# Side-chain changes in a minibinder against a tyrosine recombinase domain

A lone histidine sat in a loop of the binding site, with a group of arginines and a patch of hydrophobic helical residues nearby. The site belonged to a Tyr recombinase domain-containing protein from Alphaproteobacteria, and the binder was a three-helix minibinder of 69 residues. All structures and effects described here were computed, and none was measured by experiment.

Target sequence: MKAPLLNDTEFDTVFAHIETMKRPAHYRLLLLLCRDLGLRPIELARLESNWFRGGELRIPHGQSKRKRPRSIMVSPAIMEALEAHMQGRTGRVFLNQQGEAMLPSLISDSIRRLFKQAGIQASCYSGRRTLATRLVEKNVNILTIQSILGHSNPMTTLAYCEVTPEMQRAALFG

Starting binder: DDEEDEEEFAEFVEILVLKHGKNGEEYLASALEDNRAHGERILGSAEAVDRYLALFERLFREEMRRRAQ

Co-folded model of the target and the binder:
């Protein structure tokens, strides 16, 4: 089943629900990353705090599906949410109850449960699909959209060339 | 891994077809022209651009046909 698209009202409903939960900073960061950056569960599981610098998330070589580093512009809201979540800690962003890196399956399940608690049937892929739709609505070049989403090129073994910060800024904020 | 990317690529094409509706052929022609002009910068070779756009065009037309049913 395809992940459903979500509108702004549905996201607002989930954000409002998050503020009633025991760990609002944790879920707020998780939802922002899904909505605004479209990260997959494996990518979320691997995030390190020092990859976020100067309004940018820089995913190192070998930590994404691409052969080159992936760079994504991040909003002040994401940086605030990261700071609130980490509370001075550095290292792996998402930890389980034992203080270990969360497995991708646990992240995926947590996001699905979050949506369900807010009365919405959705997943992290709903955020990713919604981001793709937003970029299409802004008439962003199709190859730029694929680079932002971190897709491998399906017809070649060549890694995507890195999208410049200027191209990302135009697509995400312009 | 390649299968996940192919599924997401097909889903991406679906999003584009839904967005453009009955203007799909007009959009497709424009997208192909734009990406032939600029896609080498992103994909690293003209050959990669040609292969990508051939697949994109095929999948786009297939999706348009499916939606017309």

In the starting model, binder helix 1 presented E4, D5, E8 and E11 to the region around target R40, R128, R129 and the histidine, H151. Further along, binder F12, I15 and L16 gathered around target V136, while helices 2 and 3 covered target I142 and L143. Each trial changed the best binder so far, called the parent sequence, and was compared with it.

## Trial 1: A31T, I42Y, R51E

In binder helix 2, A31 had no steady contact, while I42 touched target L143 and shared a backbone hydrogen bond with C161. In helix 3, R51 grazed target M155 and T156.

Predicted binding under these changes was improved, and the variant became the parent sequence. T31 met target I142, while Y42 kept target L143, reached V163 and M167, and hydrogen-bonded to T144. E51 stayed peripheral. A ring with a polar tip plausibly suited this mixed surface, although the tyrosine was not tested alone.

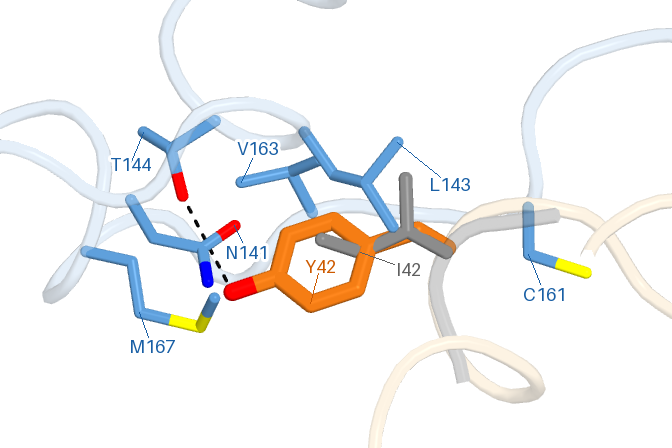
I42Y near target L143, T144, V163 and M167, with the old side chain gray, the new one orange and target residues blue. In every panel, a dashed line is a polar contact in that particular model; a bond that most other predictions lack is treated as absent in the text.

## Trial 2: E8V, Y42V

Binder E8 formed salt bridges with target R40 and R128 and touched H151. Binder Y42 held the surface around target T144.

The computed consequence for complex formation was a large loss, and the changes were dropped. The binder could not be placed reliably. Valine has neither glutamate's charge nor tyrosine's reach and hydroxyl, so either change could have removed an anchor.

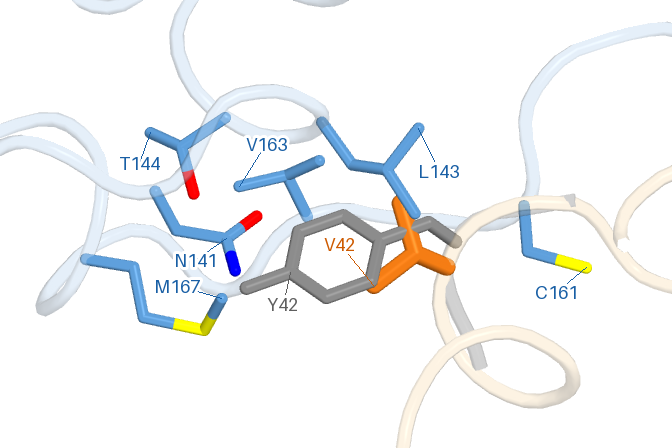
Y42V laid onto the earlier pose, near target L143, T144, V163 and M167.

## Trial 3: N35I, L43Y

Both helix 2 residues rested against target L143, and binder N35 also hydrogen-bonded to target N141.

With these changes in place, predicted binding was weaker than for the parent sequence, which was kept. I35 touched target I142 but could not form the hydrogen bond. Y43 added target Q146 and L158, while binder E11 lost its salt bridge to target R129. The lost polar contacts may have outweighed the extra packing.

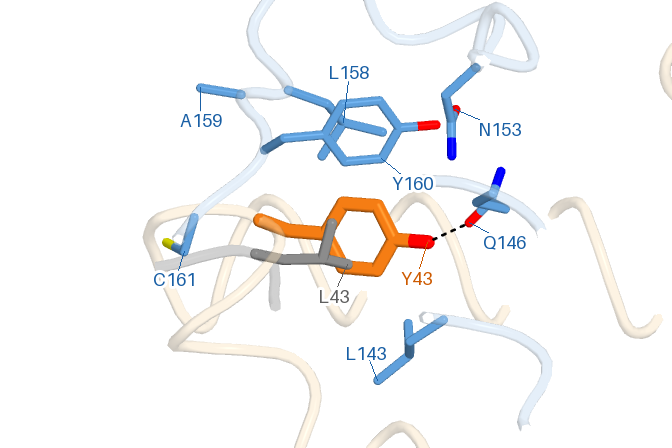
L43Y near target L143, Q146 and L158.

## Trial 4: E11I, N35L, Y52M

Binder E11 paired with target R129, and binder N35 bonded to target N141. Y52, in helix 3, lay against target I142 and L143.

Modelled binding under these changes was severely impaired, and the variant was discarded. No dependable pose emerged. Each change removed a polar group from the interface, a possible cause that could not be traced to one position.

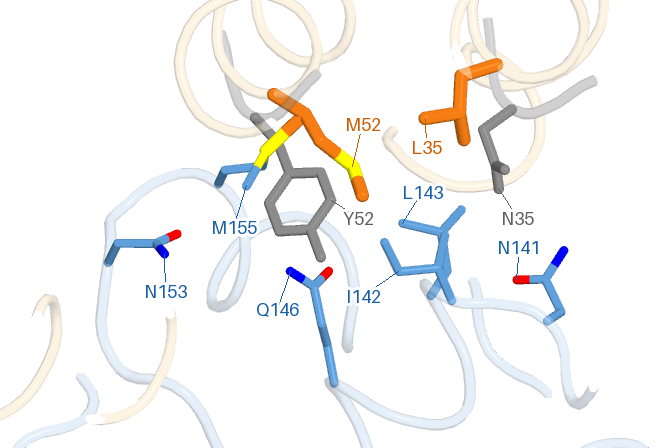
Y52M and N35L near target N141, I142, L143 and Q146.

## Trial 5: F12L, N35H

Binder F12, midway along helix 1, contacted target V136, I142, I145 and H151. Binder N35 met target N141 and L143.

The predicted result for complex formation was a gain, and both changes entered the parent sequence. L12 touched target I145, and H35 touched target L143. The pose shifted, giving binder E4 a salt bridge to target R40 and bringing binder D5 against target H151. Although some hydrophobic contacts disappeared, the smaller leucine may have let the acidic end of the helix settle better.

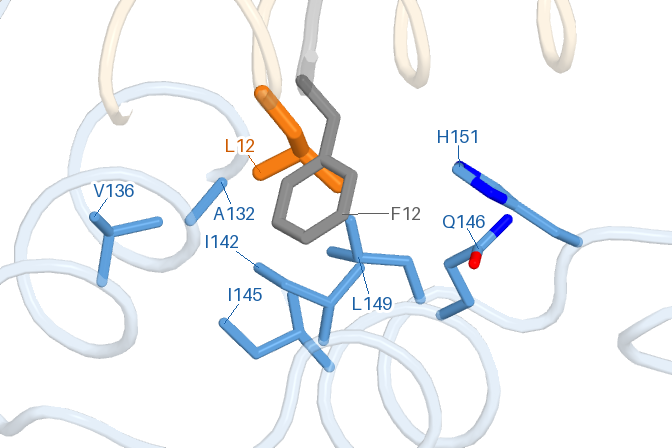
F12L among target V136, I142, I145 and H151.

## Trial 6: F9Q, L12W

On binder helix 1, F9 leaned on target Q146 and L12 on target I145.

With this pair in place, binding was predicted to be far weaker than for the parent sequence, which stood. The complex had no trustworthy arrangement. Tryptophan was perhaps too bulky at position 12, though losing the ring of F9 could also have mattered.

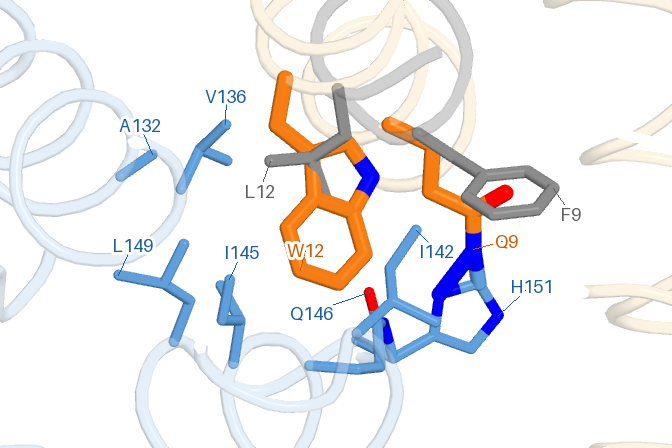
L12W and F9Q near target V136, I142, I145 and Q146.

## Trial 7: D2W, E11P, I15R

In helix 1, D2 brushed target R66 and S152, E11 engaged target K2 and R129, and I15 covered target T133 and V136.

Predicted binding under these changes was greatly impaired, and none was retained. There was no reliable pose to inspect. Proline probably disturbed the helix as well as removing a salt-bridging group, and arginine put a positive charge where a hydrophobic contact had been.

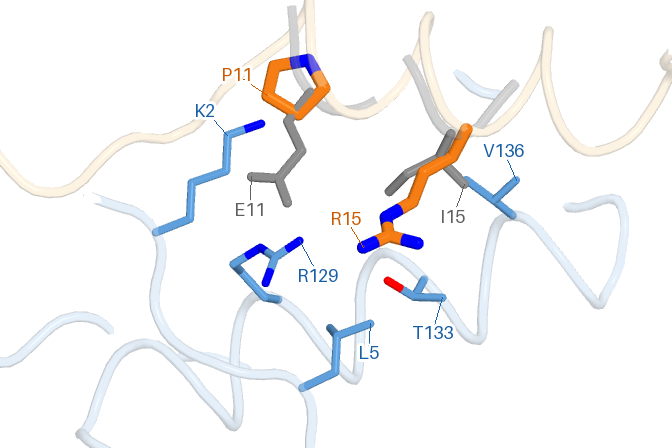
I15R and E11P near target K2, R129, T133 and V136.

## Trial 8: L12F, K19M

Binder L12 touched target I145. K19, late in helix 1, hydrogen-bonded to target N139 and the backbone of V136.

For complex formation, the computed consequence was a large loss, leaving the parent sequence unchanged. F12 spread over target V136, I142, I145 and Q146, and M19 touched target V136 and E137 without lysine's hydrogen bonds. Binder E4 lost its salt bridge to target R40, suggesting that wider local packing came at a cost further along the helix.

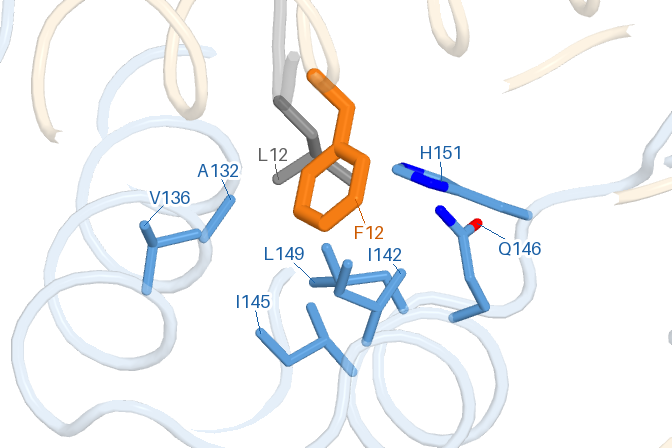
L12F among target V136, I142, I145 and Q146.

## Trial 9: D2E, R41E

Binder D2 made only glancing contact with target R66 and S152. R41, in helix 2, lay against target E162.

With both glutamates in place, predicted binding was about the same as for the parent sequence, which was retained. E2 hydrogen-bonded to target S64, and E41 had no lasting contact. These edge positions either mattered little or had effects that cancelled.

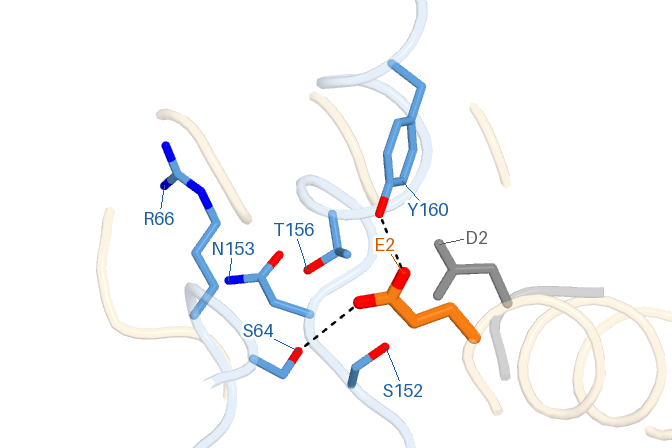
D2E near target S64, R66 and S152.

## Trial 10: Y27L, E33R

In binder helix 2, Y27 only just reached target I142, and E33 had no steady partner on the target.

Computed binding under these changes was impaired, and they were set aside. Neither new residue held a target contact, and binder K19 gained one with target E137. The contacts did not explain the decline.

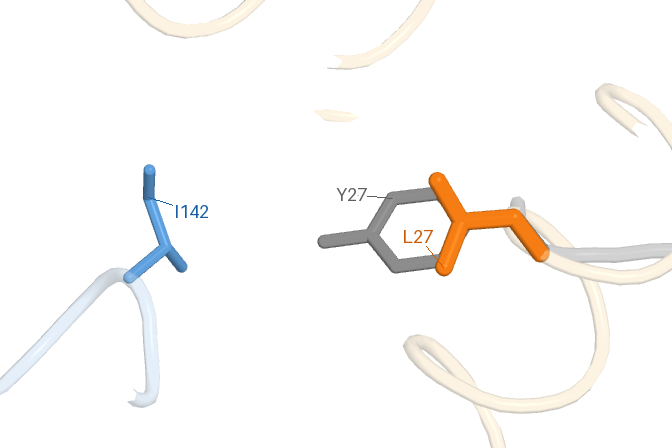
Y27L near target I142.

## Trial 11: L12F, N23H

Binder L12 rested on target I145, while N23 sat in a binder loop without steady target contact.

The predicted effect on complex formation was a large loss, and the parent sequence stayed. H23 remained off the interface, and F12 again made broad contact. Binder E4 and E11 lost their salt bridges to target R40 and R129, respectively. Together with trial 8, this pointed to the larger ring unsettling helix 1, although L12F was never made alone.

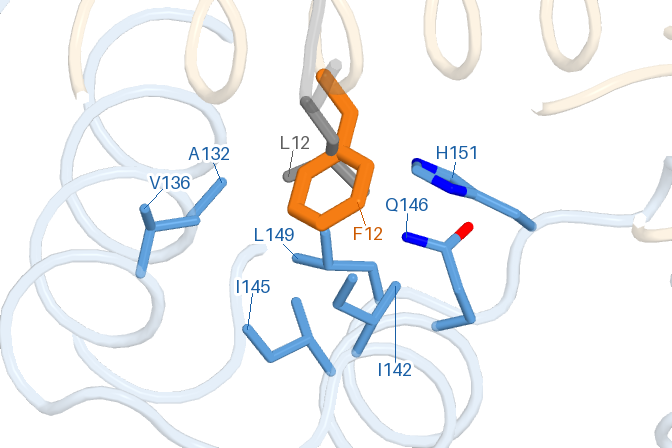
L12F beside target V136, I142, I145 and H151.

## Trial 12: E6L, L16Y

In binder helix 1, E6 had no regular contact, and L16 lay on target V136 and I142.

With these changes in place, modelled binding was much weaker than for the parent sequence, and both were dropped. L6 reached target P154. Y16 kept leucine's partners and bonded to the backbone of target V140, while binder K19 lost its bond to the backbone of target V136. Crowding or reduced negative charge may have contributed, but the contacts hardly accounted for so large a fall.

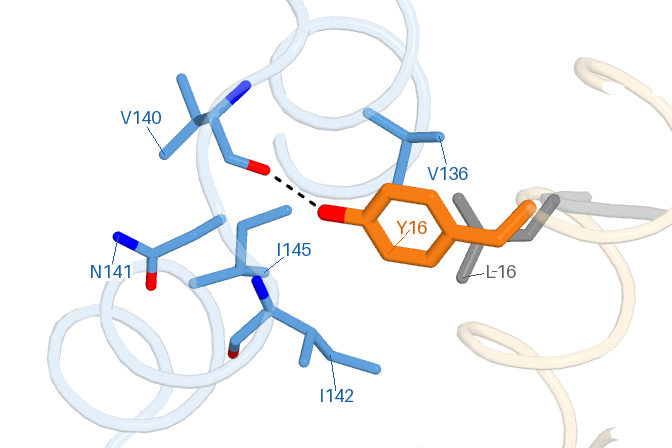
L16Y near target V136, V140 and I142.

## Trial 13: D2M, L16E, L43A

Binder D2 skimmed target R66 and S152. Binder L16 covered target V136 and I142, and binder L43 covered target L143.

Predicted binding under these changes was sharply impaired, and the variant was rejected. In a shifted pose, M2 met target R66 and P154, E16 lost target I142, and A43 left target L143 for E162. Placing a charge on the hydrophobic patch and shortening another of its partners were both plausible costs.

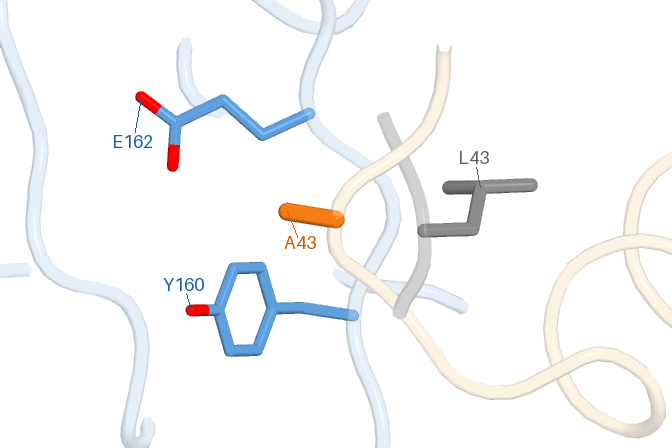
L43A near target Y160 and E162, with the old binder laid onto the new pose.

## Trial 14: L53I, L55R

Neither of these leucines in binder helix 3 had a steady target contact in the parent sequence.

The computed consequence for complex formation was a gain, and both changes were carried forward. I53 stayed off the interface, R55 grazed target P154, and binder L43 gained contact with target Y160. A small adjustment of the helical bundle was possible, but the direct contacts offered little explanation.

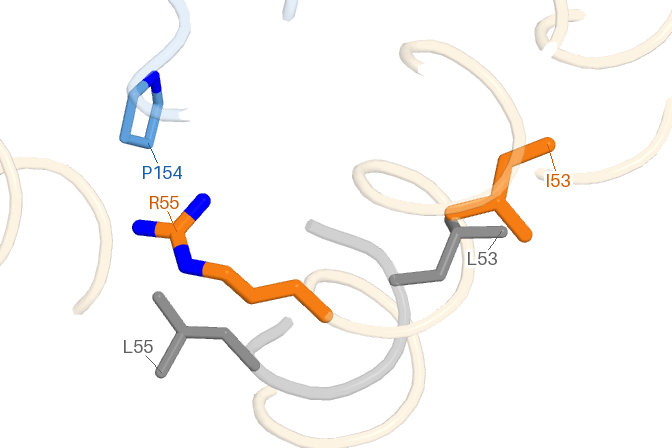
L55R and L53I, with target P154.

## Trial 15: H35N, A46P

Binder H35 touched target L143, and A46, early in helix 3, had no consistent contact.

With these changes in place, predicted binding roughly matched that of the parent sequence, which was kept. N35 retained target L143 and restored the hydrogen bond to N141, while P46 stayed clear. Both polar residues appeared acceptable at position 35, and proline was probably tolerated because it lay near the start of a helix.

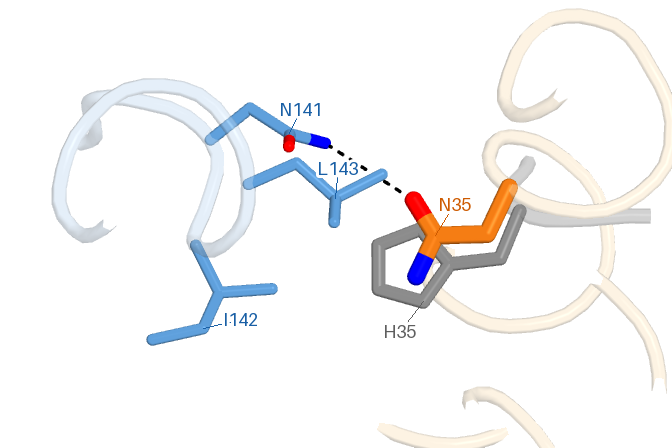
H35N near target N141, I142 and L143.

## Trial 16: L32H, A37E

L32 and A37, both in binder helix 2, made no lasting contact with the target.

Modelled binding under these changes was heavily impaired, and neither was kept. The new residues also stayed off the target, though contacts shifted elsewhere and binder L43 lost target Y160. The interface did not explain the size of the loss; the polar replacements may have disturbed the binder's own packing.

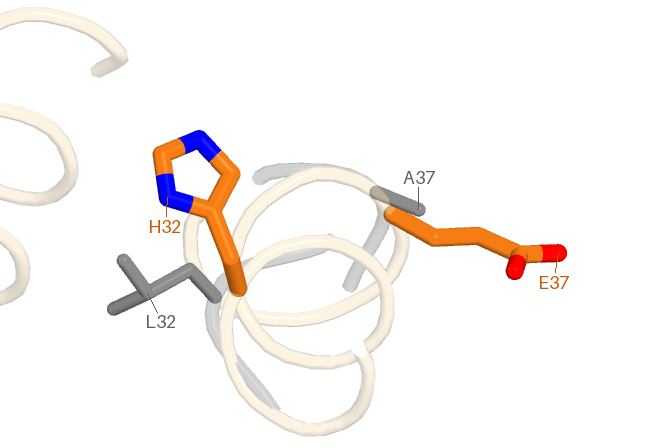
L32H and A37E, with no target residue close enough to be drawn.

## The final design

The best design came from trial 14 and carried F12L, A31T, N35H, I42Y, R51E, L53I and L55R. Its predicted binding was far better than that of the starting binder, and its interface was modelled with moderate confidence.

Final binder: DDEEDEEEFAELVEILVLKHGKNGEEYLASTLEDHRAHGERYLGSAEAVDEYIARFERLFREEMRRRAQ

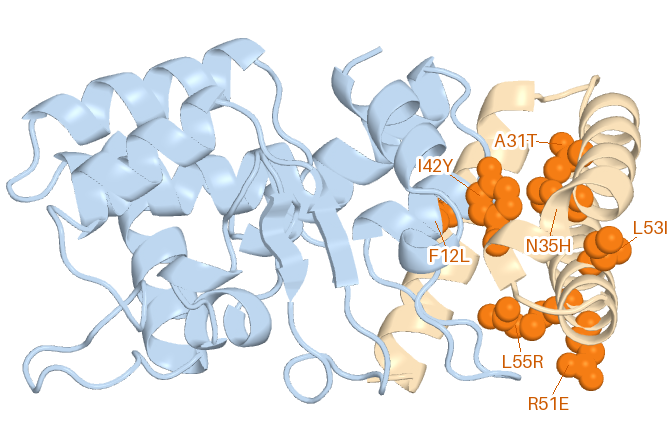
The whole final complex, with the target pale blue, the binder pale orange and side chains that differ from the start as orange spheres.

## What this target wants from a binder

The predictions favored an acidic face on helix 1. Binder E4, D5 and E8 paired with target R40, with E8 also reaching target R128 and H151. Binder E11 paired with target R129, and binder E14 with target K2. Beside them, medium-sized aliphatic residues at binder positions 12, 15 and 16 suited target V136, I142 and I145, flanked by binder F9 on target Q146 and binder K19 bonding to target N139.

Around target L143, the favored binder had histidine or asparagine at 35, tyrosine at 42 bonding to target T144, leucine at 43, and tyrosine at 52 bonding to target Q146.

The predictions disfavored variants with aromatic bulk at binder positions 12 or 16, charge at 15 or 16, hydrophobic replacements at 8, 11 or 35, or proline in the middle of helix 1. Because changes always came in groups, these preferences remained inferences. Added contacts often accompanied weaker predicted binding, and positions away from the target were not automatically safe to change.